Changing a Minibinder Against a NERD Domain Protein

The target is a NERD domain-containing protein from Actinomycetes, and the sequence here may be one domain of it. Its binding site combines a helix bearing two arginines and a tryptophan with nearby strands and loops that offer prolines, valines, histidines and another arginine. All structures and outcomes described here are computed, not measured.

Target sequence: MPRLARVVRKDPRWRVLHAIPVGVRGSDIDHLVVGPGGVFTVNAKHHPRADIWVADSTFLVNGTRQPYIRNSRHEAARAAKLLTAACGFDVAAEPVIVTVNARAVTVKSPPDGVHVVPRMHVARWLLRQRDIHPPETVEALYEAARRSTTWQP

Starting binder, 74 residues in three helices: MSEEEERQEEELDRRLREFRRLGRRAERNPRDRELLREYKKRAKELIELFRKYGEPPLQEQYEALREVKRLLRR

Predicted starting complex, target first:
Amino acid sequence: MPRLARVVRKDPRWRVLHAIPVGVRGSDIDHLVVGPGGVFTVNAKHHPRADIWVADSTFLVNGTRQPYIRNSRHEAARAAKLLTAACGFDVAAEPVIVTVNARAVTVKSPPDGVHVVPRMHVARWLLRQRDIHPPETVEALYEAARRSTTWQP
Amino acid sequence: MSEEEERQEEELDRRLREFRRLGRRAERNPRDRELLREYKKRAKELIELFRKYGEPPLQEQYEALREVKRLLRR
Repeated sequence: MPRLARVVRKDPRWRVLHAIPVGVRGSDIDHLVVGPGGVFTVNAKHHPRADIWVADSTFLVNGTRQPYIRNSRHEAARAAKLLTAACGFDVAAEPVIVTVNARAVTVKSPPDGVHVVPRMHVARWLLRQRDIHPPETVEALYEAARRSTTWQP
Repeated sequence: MSEEEERQEEELDRRLREFRRLGRRAERNPRDRELLREYKKRAKELIELFRKYGEPPLQEQYEALREVKRLLRR
């Protein structure tokens, strides 16, 4: 996702990893973003010209329920667990669902702990996060995240 | 990026910095009910401004509303 490269260009304290294989039968983490603002698992969902409606744990695409919120919570929780084990300190990870080319996105009530962000805004959205990690923590997170053994214990 | 989009981004970033300063004051003064009401008002205004400009509001803006609501009920 080219928008994530913009984050690193604007603030090189941020790092991005792509296509992380998790486990033996692994579903990949599409994008892991690590920076002063936190750790984020990012997934792009392409629904050209679709109407997207979000309320709490419900994500509808043209009226059809999708498991995106549940699946993104599971992915972020697993990433947090594996990074915690690798780093030796407690790591939180926040799931971000990026909407691509939708006709309309309505967030009636924001899901707890899951972010729904249009592709055109995701870089600015990340750069606007409050700084919660000092440089040492960001480096430790990145060094752990780039080792394949972190993801395949 | 257009001149109008640049002005909008600058406005959002300025207002976010102001909002965060107000939040720190409210955090230091959790029993100052007038300050808490101002913080809540600014959180609502900022959420609306983000939406007006097509930008997704930040989690901290919603958290501010919930936290102030909790504190004012005590």

On the binder's first helix, E9 pairs with target R124, while L12, D13 and L16 surround target R128 and R20 hydrogen bonds to its backbone. The loop after the second helix lies against target P118, H121 and W125, with binder E55 reaching target R124 and R128. The third helix meets target P110, H115 and R130. Each candidate is made from, and compared with, the parent sequence, meaning the best design so far.

The first candidate, L12E with P57D, scores far below the parent sequence. Binder L12 originally rests against target R128, and binder P57 grazes target W125. The candidate has no reliable bound arrangement, so there are no new contacts to explain the drop.

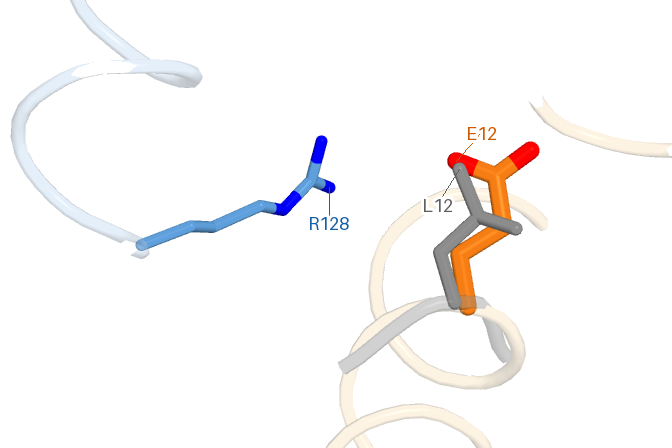
L12E beside target R128, with the candidate laid onto the parent's pose, the old side chain in gray, the new in orange and the target in blue. Dashes in these pictures mark polar contacts in a single prediction; the discussion ignores those that don't recur across predictions.

Pairing L12E with L58Y is expected to enhance affinity. Binder E12 still lies against target R128 and adds a salt bridge to it. Binder Y58 keeps the leucine's contacts with target W125 and R128 and adds a hydrogen bond to that arginine, while binder P57 settles against target V107 and P110. Adding polar partners for an arginine without giving up packing plausibly explains the gain, though neither change is isolated. Both enter the parent sequence.

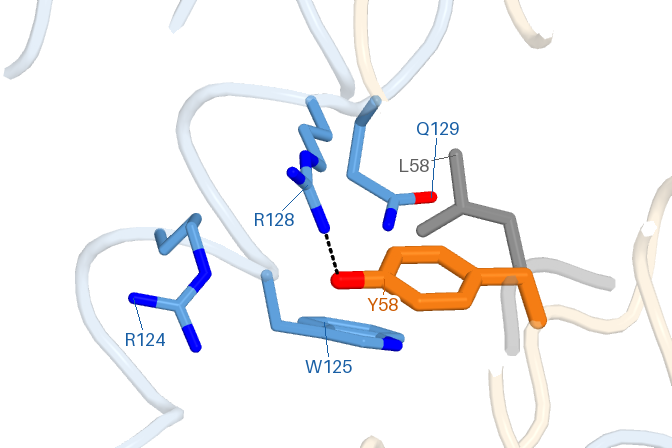
L58Y with target R124, W125, R128 and Q129.

With Y53H and P57D, predicted binding is much weaker. Binder Y53 has no lasting target contact in the parent, whereas P57 touches target V107 and P110. Both candidates containing P57D cannot be placed reliably, suggesting that a charged aspartate is a poor substitute for a rigid proline beside this nonpolar patch.

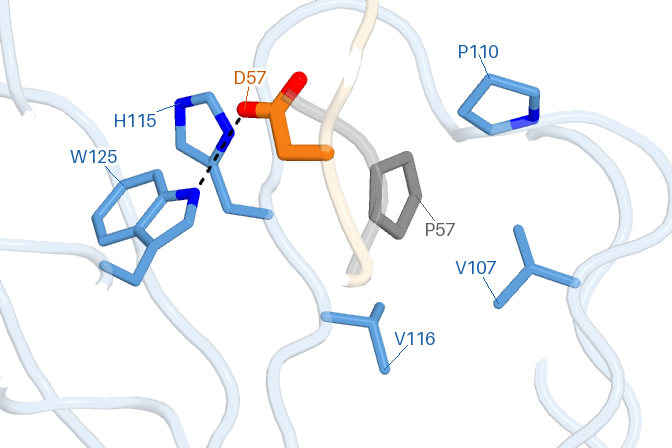
P57D among target V107, P110, H115, V116 and W125.

The combination of Y53Q and Y58T is far inferior by the score and yields no dependable complex. Threonine is probably too short to cover target W125 and R128 as binder Y58 does, although Y53Q may contribute.

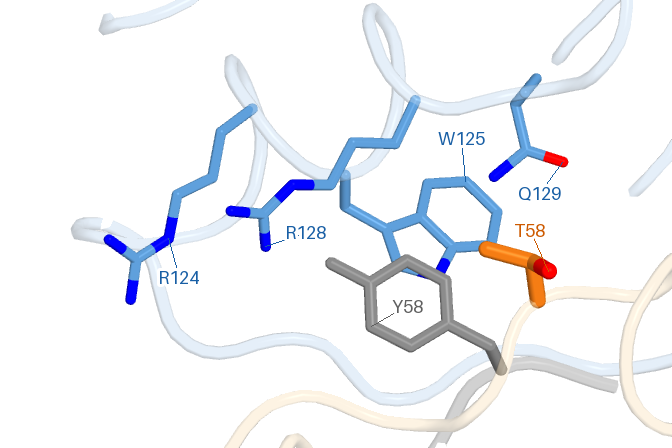
Y58T near target R124, W125, R128 and Q129.

Y53H with Q59R scores about level with the parent sequence, which is retained. Binder Q59 lies against target H115 and hydrogen bonds to the backbone of target P111 and V114. The arginine instead bonds to the backbone of target G37 and forms a salt bridge with target E94, while binder H53 only brushes target H121. The binder loop trades contacts at target P118 and H121 for others at V116, W125 and Q129, so gains and losses may cancel.

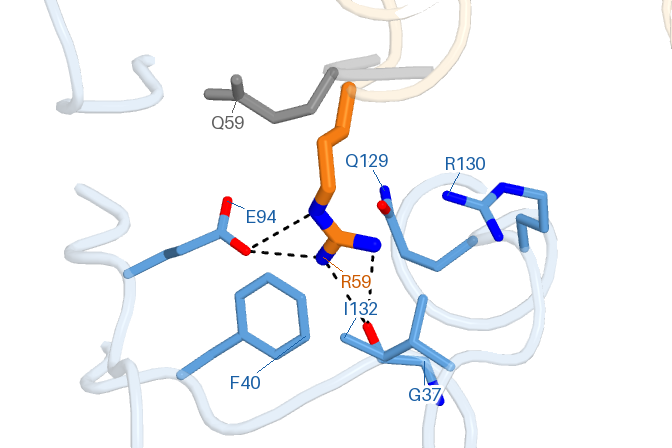
Q59R with target G37, E94 and their neighbors, the parent laid onto the new pose.

E34K with Q59R is computed to be highly unfavorable. Binder position 34 has no steady target contact before or after. Binder R59 again reaches target G37 and E94, but now sits near the positive target R130. The binder shifts, its E63 pairs with target R130, and its loop loses contacts with target P118 and H121. Repulsion and uncompensated loop losses may account for the drop.

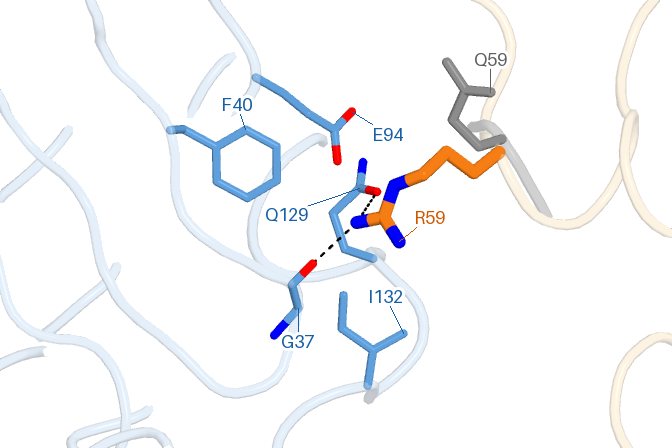
Q59R near target G37, F40 and E94, with the parent superimposed on the new pose.

A candidate carrying E12Y and E63V scores far below the parent and has no clear placement. Tyrosine cannot keep binder E12's salt bridge to target R128. That seems the likelier cost, since binder E63 hardly reaches target R130.

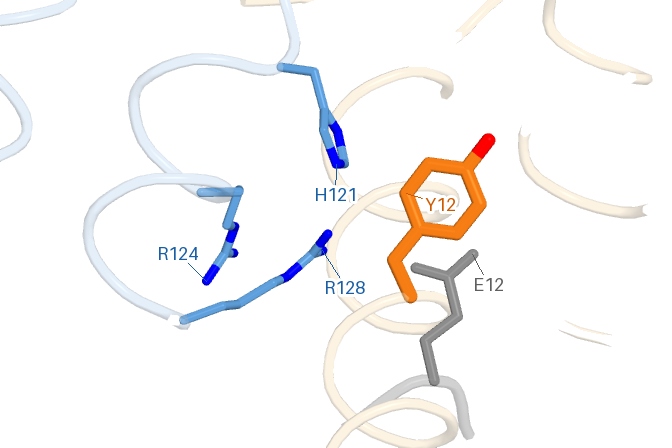
E12Y with target H121, R124 and R128.

Together, R20E and Y58M are expected to reduce affinity sharply. Binder R20 holds the backbone of target R128 and leans on target R130. Glutamate might seem a good match for these arginines, but it cannot donate a hydrogen bond to a backbone carbonyl, and methionine lacks the ring and hydroxyl of binder Y58. No trustworthy complex emerges to distinguish these losses.

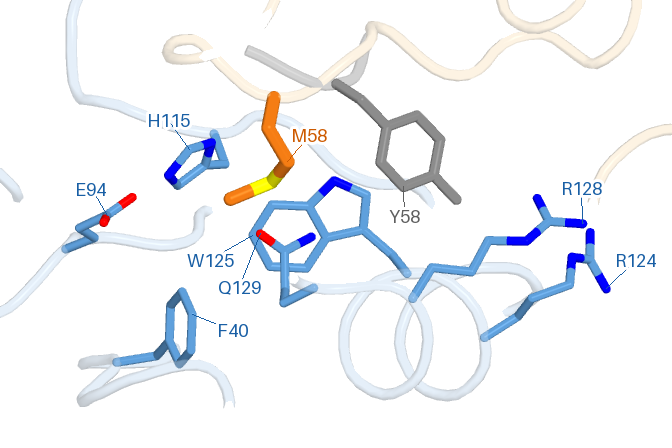
Y58M laid onto the parent's pose, with target W125, R128 and surrounding residues.

For R20W plus E55M, predicted binding is far weaker, and the binder's position is uncertain. In the parent, binder E55 hydrogen bonds to target H121 and forms salt bridges with target R124 and R128. Neutral methionine cannot supply that charge pairing, and tryptophan may also disrupt binder R20's backbone bond.

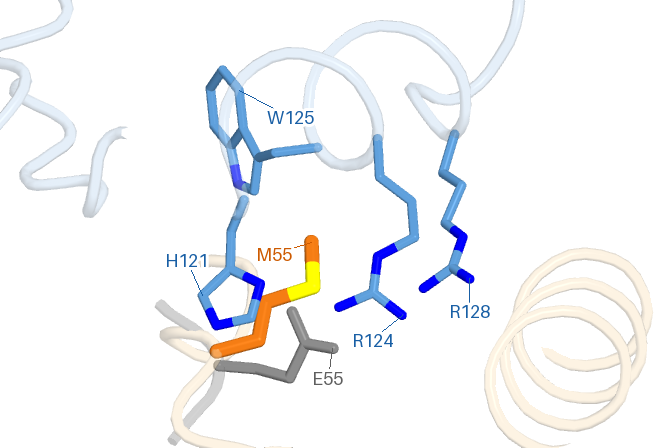
E55M among target H121, R124, W125 and R128.

Combining R20W with F50Q is also far inferior by the score, with no settled pose. Binder F50 only skims target R128, so the cause may be the loss of binder R20's contacts, or disturbed packing within the binder itself.

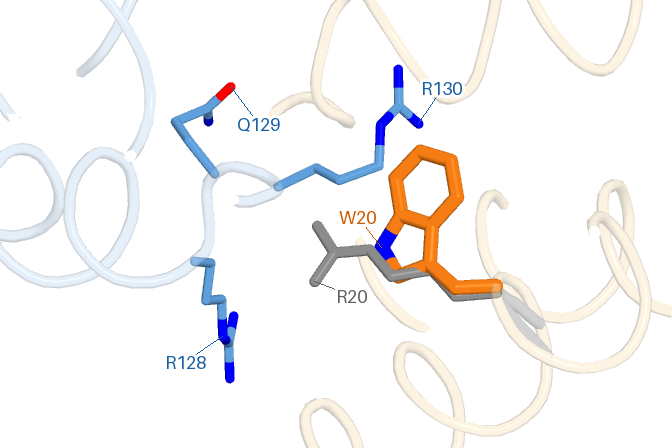
R20W laid onto the parent's pose beside target R128, Q129 and R130.

E12Y with R20W is computed to be strongly unfavorable and gives no credible docking. Both replaced binder residues engage target R128, one through its side chain and one through its backbone. Every R20W candidate fares badly, but each has a second change that could share the blame.

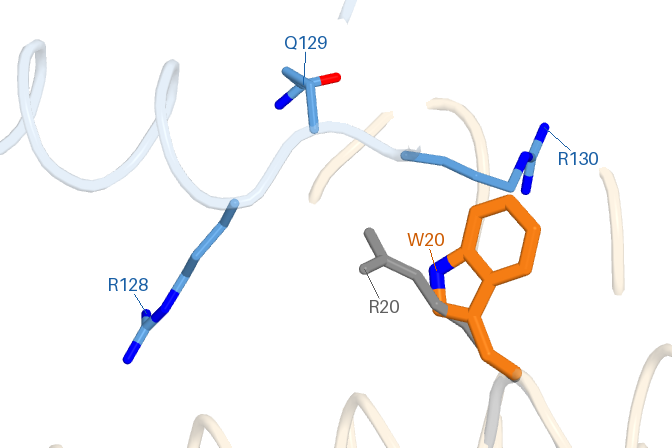
R20W with target R128, Q129 and R130, superimposed on the parent's pose.

The changes G54D and Y58V score far below the parent, leaving the complex unresolved. Binder G54 bonds through its backbone to target H121, and aspartate may resist a loop shape that glycine allows. Valine, like threonine earlier, is short and branched, and probably cannot span target W125 and R128.

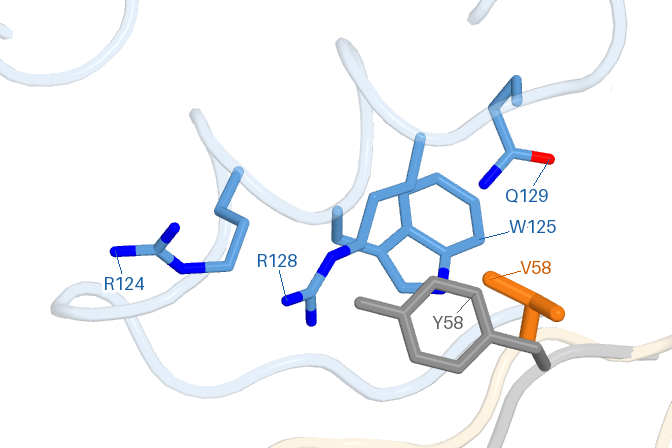
Y58V beside target R124, W125, R128 and Q129.

P56Q with Y62I is expected to reduce affinity greatly, and its new contacts cannot be assigned. In the parent, binder P56 nestles among target V117, P118, H121 and W125, and binder Y62 rests on target P110. Ring-shaped side chains may fit these largely nonpolar surfaces better than a polar glutamine or a branched isoleucine.

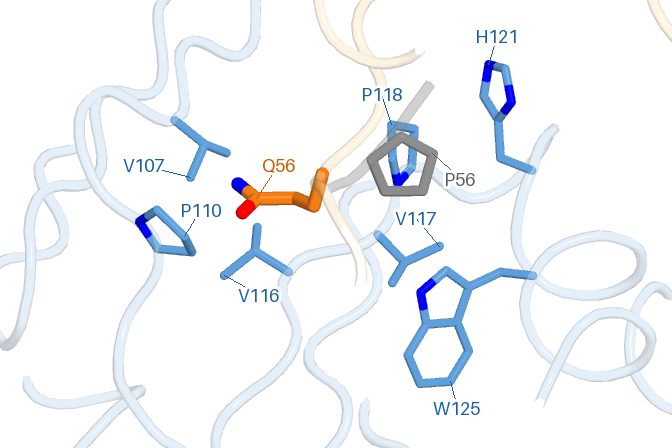
P56Q laid onto the parent's pose, with target residues including V117, P118, H121 and W125.

With E12Q and E55D, predicted binding is much weaker, and no reliable pose is found. Glutamine removes the charge that binder E12 offers target R128. Aspartate keeps the charge of binder E55 but shortens its reach toward target H121, R124 and R128. Either charge or reach could be decisive.

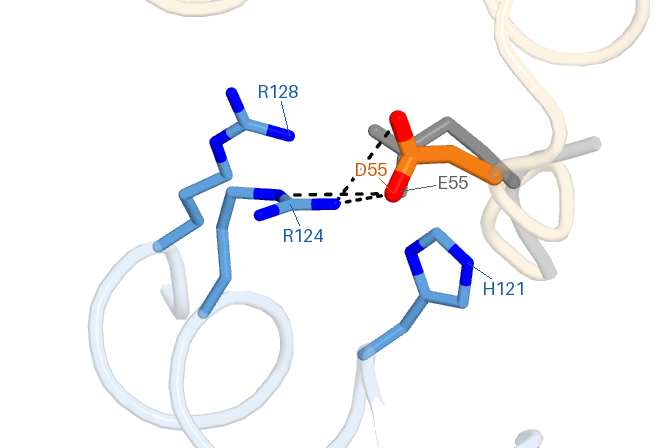
E55D with target H121, R124 and R128.

Y58F with E60D is inferior by the score, though less severely. Binder F58 still contacts target W125 and R128 and adds Q129, but lacks the hydrogen bond to R128. Binder D60 touches target R130 without the former salt bridge. The loop also loses contacts with target P118 and H121 while gaining a backbone bond to W125. The missing hydroxyl and the shorter acid are both plausible costs.

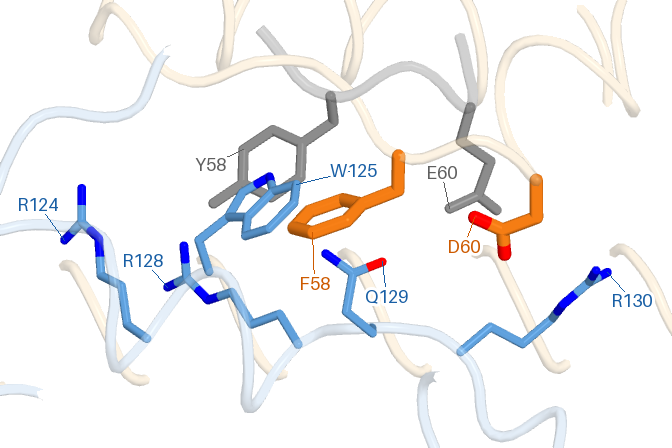
Y58F and E60D with target R124, W125, R128, Q129 and R130.

The pair E55Q and P56V is computed to be very unfavorable, with no well-defined complex. Glutamine cannot form binder E55's salt bridges to target R124 and R128, and valine gives up the proline ring beside target P118 and H121. Lost charge, a looser loop or both may be responsible.

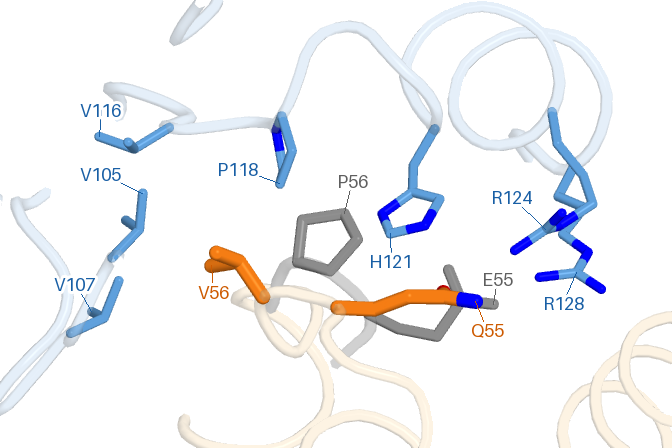
P56V and E55Q with target residues including V107, P118, H121, R124 and R128.

E34K with Y53H scores far above the parent sequence, and both changes are carried forward. Binder K34, like the glutamate it replaces, makes no steady target contact, and H53 gains only a glancing touch on target H121. Elsewhere, binder P56 gains target V107 and binder Y58 gains target V117. Binder G54 and E55 lose their hydrogen bonds to target H121, E55 loses its salt bridge to target R128, and binder R20 comes near the like charge of target R130. Better nonpolar packing may help, but the contacts do not clearly explain so large a gain. Neither change brings improvement when paired with Q59R, so a paired result is a poor verdict on a single change.

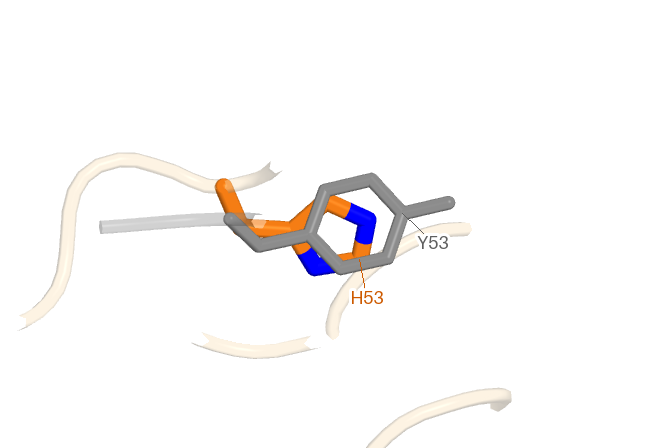
Y53H, with no target residue close enough to be drawn.

This candidate is the best overall. It carries L12E, E34K, Y53H and L58Y, and its predicted binding is far stronger than that of the starting design.

Final sequence: MSEEEERQEEEEDRRLREFRRLGRRAERNPRDRKLLREYKKRAKELIELFRKHGEPPYQEQYEALREVKRLLRR

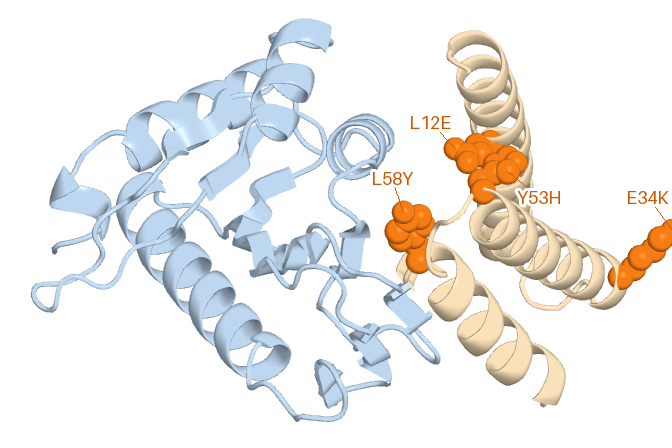
The final complex, with the target in pale blue, the binder in pale orange and side chains that differ from the start as orange spheres.

The predictions favor a binder that meets the target's arginines with acids: E9 for target R124, E12 and D13 for target R128, and E60 for target R130. Binder L16 adds nonpolar packing against target R128, and binder R20 supplies a hydrogen bond to its backbone despite the positive charge nearby.

On the neighboring nonpolar surface, they favor rings. Binder P56 and P57 cover target V107, with P56 also on target P118. Tyrosine is the preferred residue tried at binder position 58, where it finally lies against target V117 and W125. Binder E55 rests on target H121, while Q59 and Y62 combine packing on target H115 and P110, respectively, with hydrogen bonds to the target backbone. Binder K34 and H53 are favored together, apparently indirectly.

Although changes are only tested in pairs, the predictions argue against replacing the binder's loop prolines, putting short or nonaromatic side chains in place of Y58, neutralizing or shortening its interface acids, or giving up R20.